The target is an SRCR domain-containing protein from Metazoa, with the sequence: MLELLGSTPPACYDGSIRLVGGTNSMEGRVEVCSSGAWGTVCDDSWDSTDAGVVCRQLGYGSGTAFGSAYFGQGNGSIVLDDVQCVGSESYLTNCTHTTNHNCGHSEDAGVRCALCTTGSIRLVGGSHDWEGRVE

The starting design is a 70-residue minibinder, with the sequence: QFPFGPGPEGRRQRANARESLRRKLQKLRQLRRELRNAKPSDRARRARLRRLIRKLIRMIREIIRRLRAQ

Modelled complex:
């Protein structure tokens, strides 16, 4: 922490996500910050439940899962594999996963997000498919 | 999943899909070995492996379908 006063800030904060390589900001390869750097997610077990967690973490609604580097290969480490979200997680990194893998970047996972419905409550930060609570 | 794009982007997407398929077939063999080697009493590990194998088979089928459609 103290060294940050004399150095550049990290490129990202751990647990943050971004979408890269889509035609707009609501779709792309999923990149996750780990150890201050952007990494990718292997598409093994990647499904719409996982995509939904990503999209809701970013403030969107539901998501469609993409695999096989549909949105292009990333360059960093592959930091998550065998992601198995249950759907209620607030962050992708809270989902069950492993970091021990033999994946290549031809397997980088992506999503396409949908906007929240007009009935969504801003207090929830973006509607999600679970419960449909207006909270 | 959506169809491959046209031109160079489509060629890149097809190459990615073929390499992904090769890797997933290797992963499927690995998971099947792990399931065979798991102790029968470790029900949680066996259940987890079966879920992963089912999802992987669906992904493999989808990749093959996309490659055939083009």
């Amino acid at each position: 922490m103290l060294e940050l006063l004399g150095s550049t800030p990290p490129a990202c904060y751990d647990g943050s996500i971004r979408l890269v390589g889509g035609t707009n900001s609501m779709e792309g390869r999923v990149e996750v910050c780990s150890s201050g750097a952007w990494g990718t997610v292997c598409d093994d077990s990647w499904d719409s439940t996982d995509a939904g967690v990503v999209c809701r973490q970013l403030g969107y609604g539901s998501g469609t899962a993409f695999g096989s580097a549909y949105f292009g290969q990333g360059n960093g480490s592959i930091v998550l594999d065998d992601v198995q979200c249950v759907g209620s997680e607030s962050y992708l990194t809270n989902c069950t996963h492993t970091t021990n893998h033999n994946c290549g970047h031809s397997e980088d996972a992506g999503v396409r997000c949908a906007l929240c419905t007009t009935g969504s409550i801003r207090l929830v930060g973006g509607s999600h498919d679970w419960e449909g609570r207006v909270e | 999943q959506f169809p491959f794009g046209p031109g160079p982007e489509g060629r890149r997407q097809r190459a990615n899909a073929r390499e992904s398929l090769r890797r997933k077939l290797q992963k499927l063999r690995q998971l099947r070995r792990e399931l065979r080697n798991a102790k029968p009493s470790d029900r949680a590990r066996r259940a987890r492996l079966r879920r992963l194998i089912r999802k992987l088979i669906r992904m493999i089928r989808e990749i093959i379908r996309r490659l055939r459609a083009q």

The site on the target consists mostly of loops. It combines an acidic region (Asp43, Asp44, Asp47, Asp81, Asp82 and Glu107) with an uncharged stretch from Ala65 to Gln73, which offers backbone groups and the rings of Phe66 and Tyr70. The binder meets it with an N-terminal loop and two helices. All effects on binding are estimated from modeled structures, and none has been tested experimentally. Each trial modifies the baseline, meaning the best design so far, and is compared with it.

In trial 1, R50I is predicted to leave binding about the same. Neither arginine nor isoleucine at this helix 2 position keeps a contact with the target, and the baseline stands.

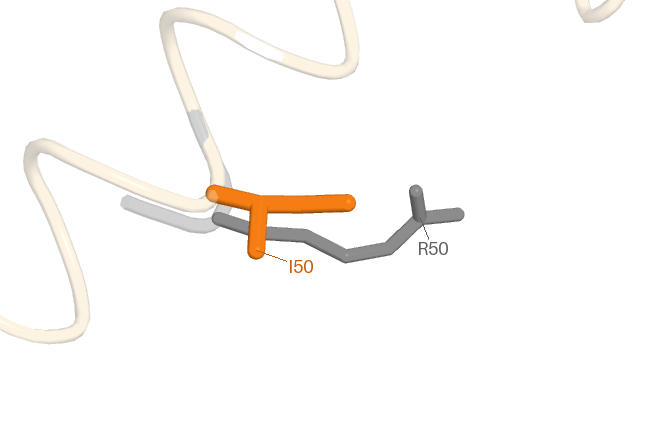
Close-up of R50I, with the old side chain in gray and the new one in orange; target residues, blue in other close-ups, are too distant to be drawn. Only one of the repeated predictions is pictured each time, with dashes for its possible hydrogen bonds; the discussion ignores those that don't recur across predictions.

In trial 2, S20K is predicted to weaken binding greatly. Binder Ser20, in helix 1, rests against target Ser68 and hydrogen-bonds to it, whereas the lysine variant cannot be placed reliably. Lysine may be too long for this spot, despite the acidic residues nearby.

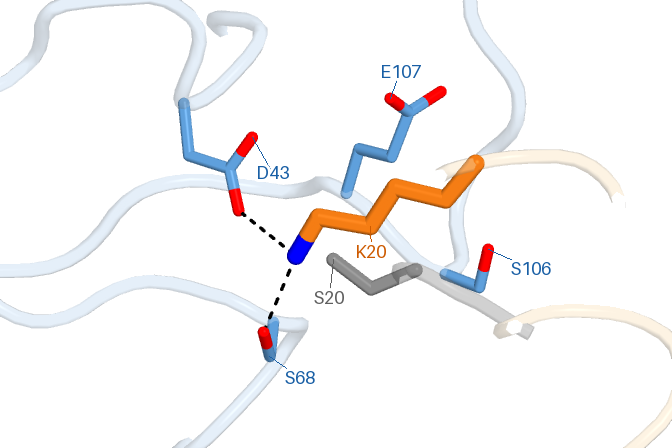
S20K, shown with target Asp43, Ser68, Ser106 and Glu107.

In trial 3, N16Q with R48A scores far below the baseline. Binder Gln16 keeps the hydrogen bonds of Asn16 to target Gln73 and the Ala69 backbone but stops packing against Ala69, while binder Ala48 gives up a glancing contact with target Gln84. These modest changes do not readily explain so large a drop.

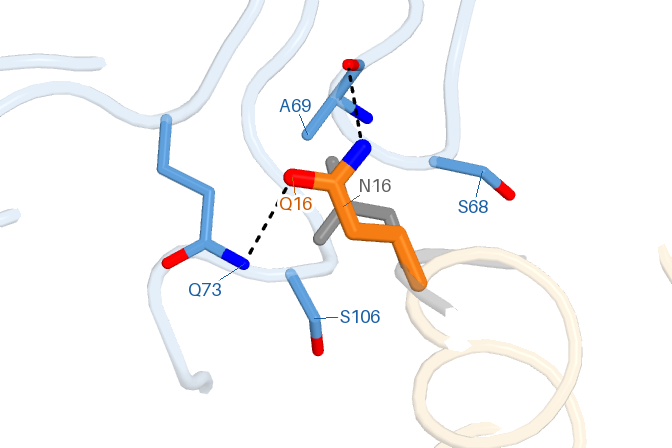
N16Q, shown with target Ser68, Ala69, Gln73 and Ser106.

In trial 4, R23A with R48K is computed to be roughly neutral and is not retained. Binder Arg23 hydrogen-bonds to the target's Asn102 backbone and lies against Gly104 and Glu107; alanine only grazes the surface, and binder Lys48 has no stable contact. The pose shifts, and new hydrogen bonds from binder Glu19 to target Gln73 and from the binder's Ser20 backbone to target Ser106 may offset the losses.

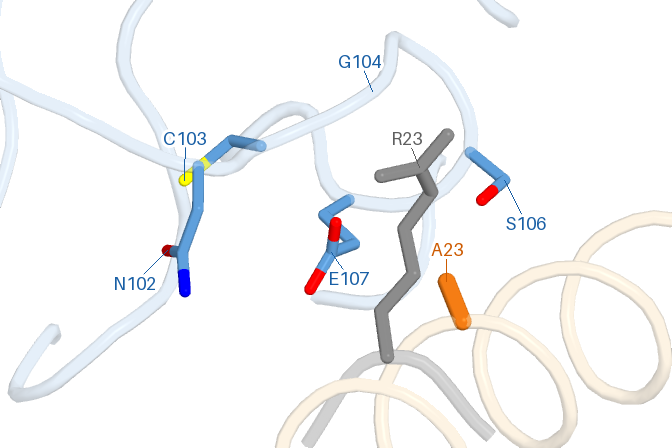
R23A, shown with target Asn102, Gly104, Ser106 and Glu107.

In trial 5, K55M is expected to hurt considerably. Binder Lys55, in helix 2, forms a salt bridge with target Asp47 and packs against Ser45. Methionine meets target Ala65 instead, and the pose shifts. Since methionine is similarly long but uncharged, the charge probably helps hold the helix in place.

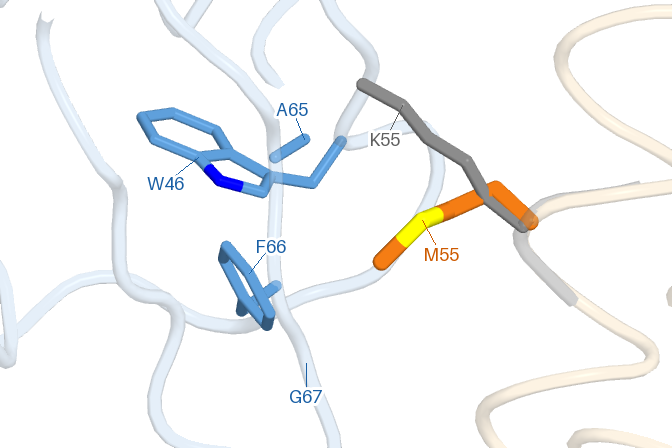
K55M near target Trp46, Ala65 and Phe66, with the old binder overlaid on the new pose.

In trial 6, N16M with S20A is computed to be unfavorable. Both new side chains still pack against the target, but the hydrogen bonds to its Ser68, Gln73 and Ala69 backbone disappear. Their loss is a plausible cause, although the two substitutions cannot be separated.

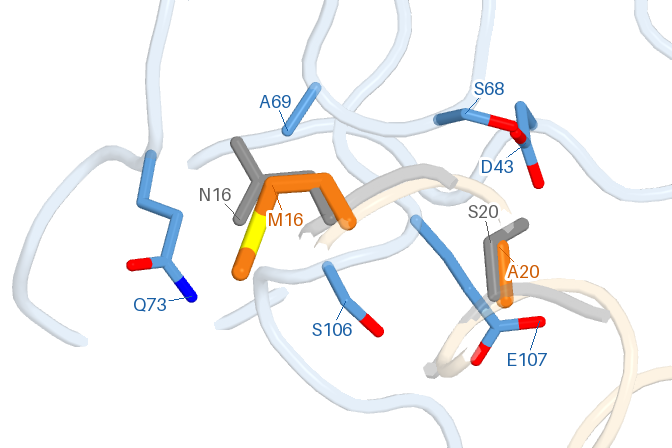
N16M and S20A, shown with target Ser68, Ala69, Gln73 and Ser106.

In trial 7, S20V with R45A scores about level with the baseline, which is kept. In a shifted pose, binder Val20 trades the hydrogen bond to target Ser68 for packing against Ser68, Ser106 and Glu107. Binder position 45 has no lasting contact before or after. A compact side chain at position 20 can apparently manage without the hydroxyl.

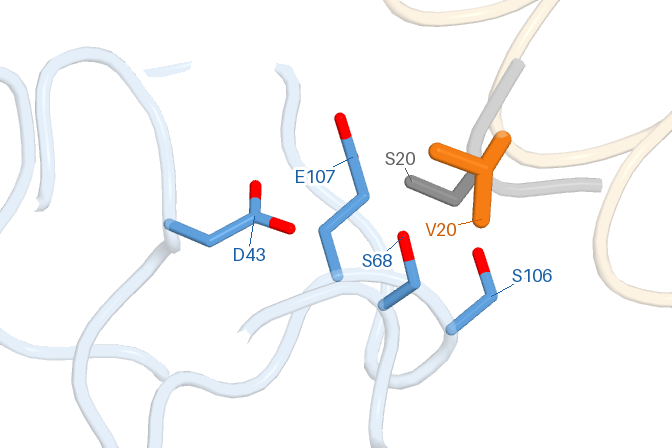
S20V, shown with target Asp43, Ser68, Ser106 and Glu107.

In trial 8, A17I is predicted to weaken binding. Either side chain at this helix 1 position only brushes target Ser68, so the local contacts offer no explanation. Elsewhere, binder Phe2 loses its packing against target Phe66, which may contribute.

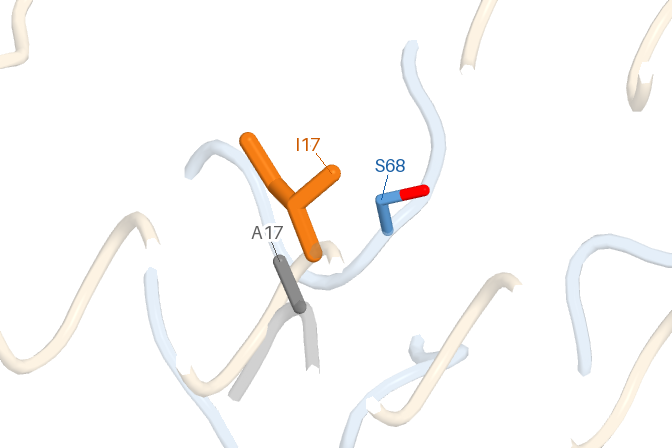
A17I, shown with target Ser68.

In trial 9, R51N with L56Q is expected to help, and both substitutions enter the baseline. Binder Leu56, in helix 2, only grazes target Asp44, whereas glutamine hydrogen-bonds to it. Binder position 51 stays in marginal contact with target Gln84. An amide suits a carboxylate better than a hydrocarbon does, which could explain the gain, but neither substitution is tested alone.

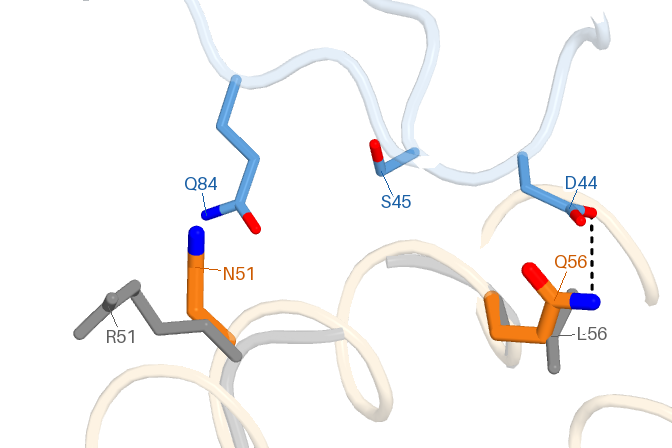
L56Q and R51N, shown with target Asp44, Ser45 and Gln84.

In trial 10, K27Y with Q56R is computed to be strongly unfavorable. Binder Lys27 forms salt bridges with target Asp44, Asp81 and Asp82, while tyrosine merely leans on target Asn102. Binder Arg56 replaces the hydrogen bond to target Asp44 with a salt bridge, which seemingly cannot make up for removing the lysine from this acidic cluster.

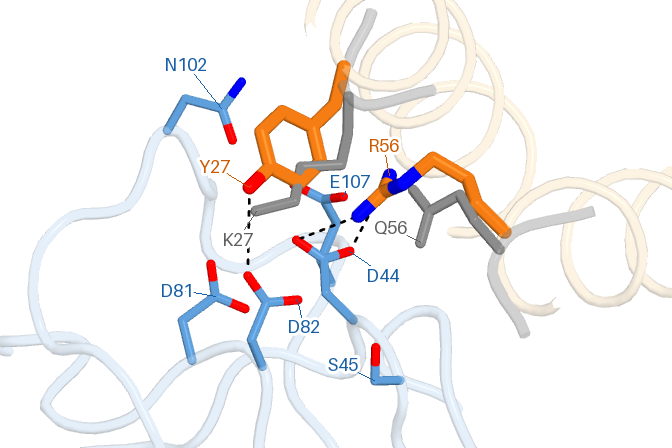
K27Y and Q56R, shown with target Asp44, Asp81, Asp82 and Asn102.

In trial 11, K24Y with R66A scores far below the baseline. Binder Lys24 pairs with the charges of target Asp43, Asp44 and Glu107; tyrosine instead hydrogen-bonds to Asp43 and Ser68. Binder Ala66 loses only faint contacts around target Ser68, so the missing salt bridges are the likelier cause.

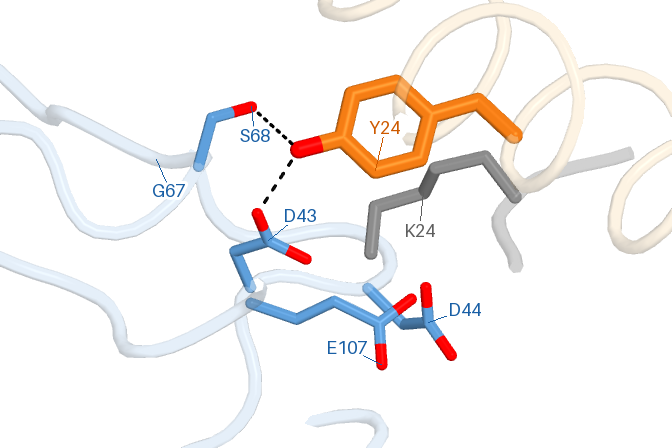
K24Y, shown with target Asp43, Asp44, Ser68 and Glu107.

In trial 12, K24E with R58A is expected to hurt. The lysine's salt bridges vanish, and binder Glu24 places a negative charge beside target Asp43. The binder adopts a different pose, in which the glutamate hydrogen-bonds to target Ser68, perhaps cushioning the loss. Binder position 58 stays clear of the interface.

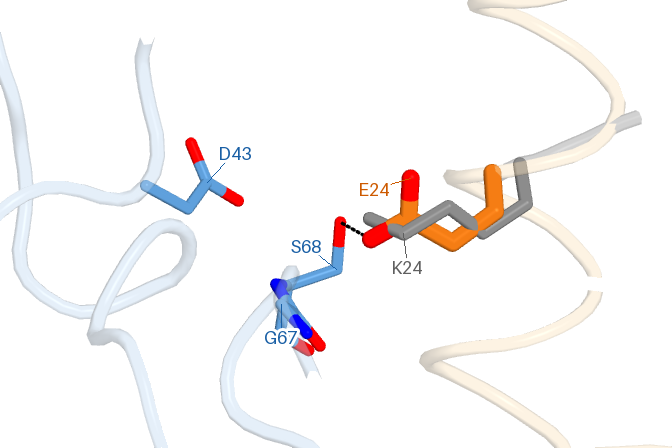
K24E near target Asp43, Gly67 and Ser68, with the old binder overlaid on the new pose.

In trial 13, F2Y is predicted to strengthen binding and joins the baseline. Like phenylalanine, Tyr2 in the binder's loop packs against target Phe66 and Tyr70, and it adds a hydrogen bond to the target's Gly67 backbone. The hydroxyl appears to supply a polar anchor while preserving the aromatic fit.

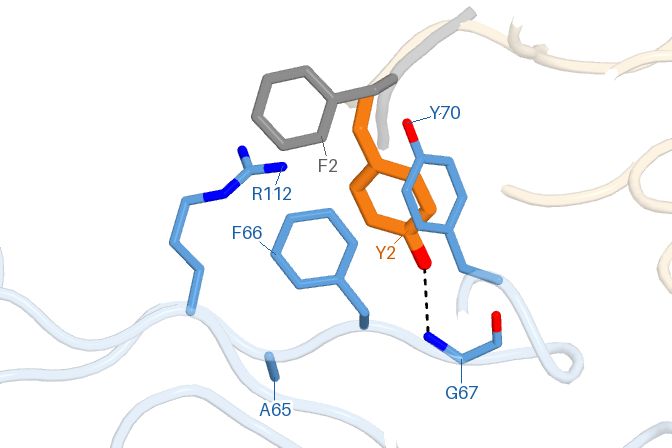
F2Y, shown with target Ala65, Phe66, Gly67 and Tyr70.

In trial 14, E9Q with K55M is computed to be highly unfavorable. Binder position 9 has no persistent contact in either form. Methionine again exchanges the salt bridge to target Asp47 for packing against Ala65, and in the shifted pose binder Tyr2 loses its hold on target Phe66, Gly67 and Tyr70.

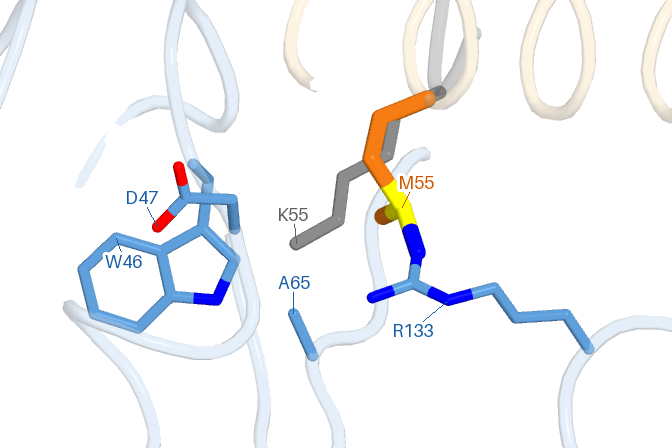
K55M near target Trp46, Asp47 and Ala65, with the old binder overlaid on the new pose.

In trial 15, K55M alone scores far below the baseline. Methionine leaves the lysine's partners, target Ser45 and Asp47, for Trp46, Ala65 and Phe66. The pose shifts, and binder Tyr2 parts from target Phe66 and Gly67. This substitution therefore suffices for a large loss without E9Q, and nonpolar packing seems a poor replacement for the salt bridge.

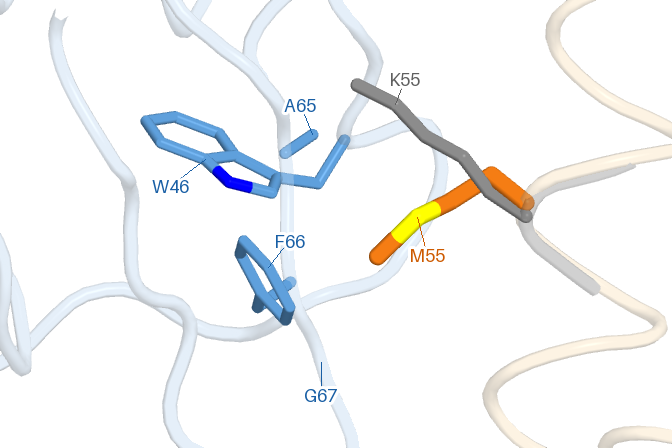
K55M near target Trp46, Ala65, Phe66 and Gly67, with the old binder overlaid on the new pose.

In trial 16, Q13S with I63T is predicted to weaken binding. Binder Gln13 lies against target Tyr70 and hydrogen-bonds to its backbone, which serine is apparently too short to reach. Binder Thr63 turns a slight contact with target Ser68 into a hydrogen bond, but the binder's loop loses its hydrogen bonds to target Gly67 and Tyr70. These losses may outweigh the gain.

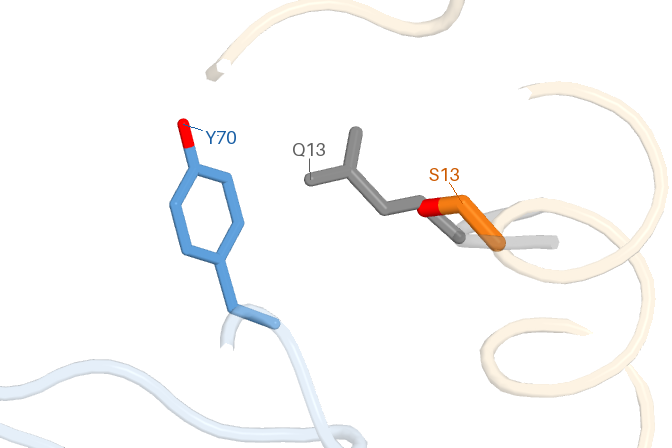
Q13S, shown with target Tyr70.

In trial 17, L25P with R58Q scores above the baseline, and both substitutions are carried forward. Neither position holds a target contact before or after. Elsewhere, binder Arg48 gains hydrogen bonds to target Gln84 and the Asp82 backbone and packs against Thr96, while binder Asn51 loses a hydrogen bond to Gln84. Proline tends to disturb a helix, so it might alter how the two helices sit, but the cause is uncertain and neither substitution can be credited alone.

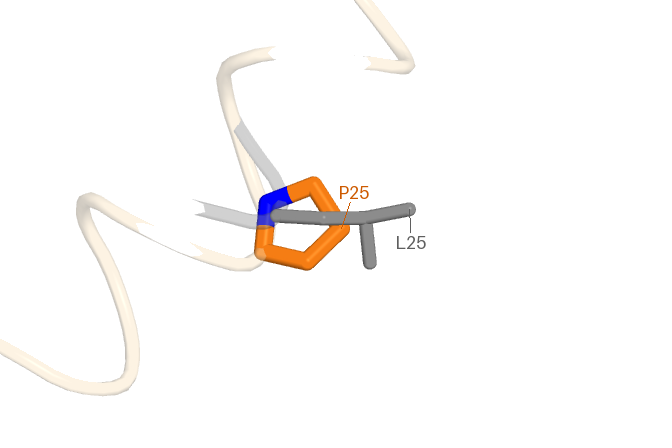
L25P, with no target residue near enough to be drawn.

In trial 18, K55V with R66K is expected to hurt greatly. Binder Val55 cannot form the salt bridge to target Asp47 and only skims Trp46. Binder Lys66 replaces a faint contact with target Tyr70 with hydrogen bonds to the Ser68 and Ala69 backbone, but the pose shifts and binder Tyr2 disengages. The resemblance to K55M suggests that the lost charge is again responsible.

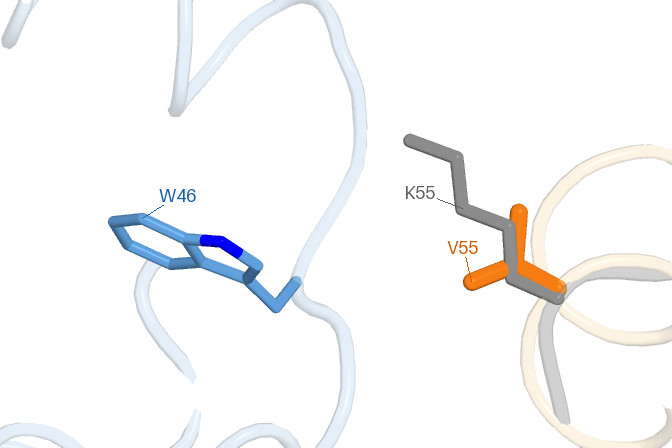
K55V near target Trp46, with the old binder overlaid on the new pose.

The best design is that of trial 17, which carries F2Y, L25P, R51N, L56Q and R58Q. It scores far above the starting design, and its interface is predicted with confidence. Its sequence is: QYPFGPGPEGRRQRANARESLRRKPQKLRQLRRELRNAKPSDRARRARLRNLIRKQIQMIREIIRRLRAQ

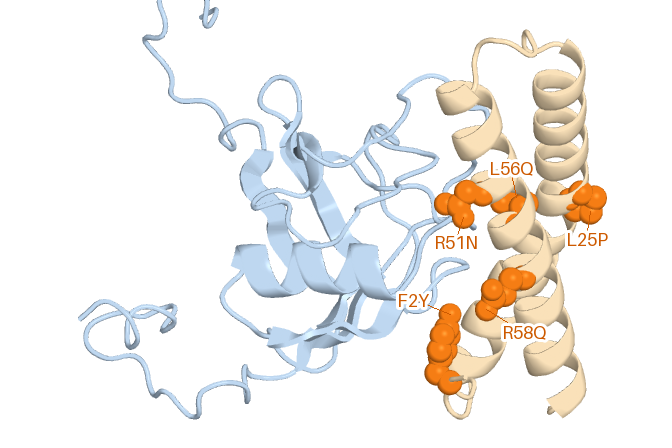
The final complex, with the target in pale blue, the binder in pale orange and the side chains that differ from the start as orange spheres.

The predictions favor a binder that places positive charges precisely against the target's acidic loops: Lys24 at target Asp43, Asp44 and Glu107, Lys27 at target Asp44, Asp81 and Asp82, and Lys55 at target Asp47. The evidence is firmest for Lys55, the only one of these replaced on its own. Binder Gln56 and Arg48 add hydrogen bonds in the same region, whereas binder Arg23, Arg45 and Arg50 appear dispensable.

Along the target's uncharged stretch, the predictions favor tyrosine at binder position 2, combining ring packing with a backbone hydrogen bond. They also favor amides of suitable reach at binder Gln13 and Asn16, alanine over isoleucine at position 17, and a compact residue such as serine or valine at position 20. The changes to avoid are a long, charged side chain at position 20 and, above all, neutral or acidic replacements for the binder's lysines at positions 24, 27 and 55.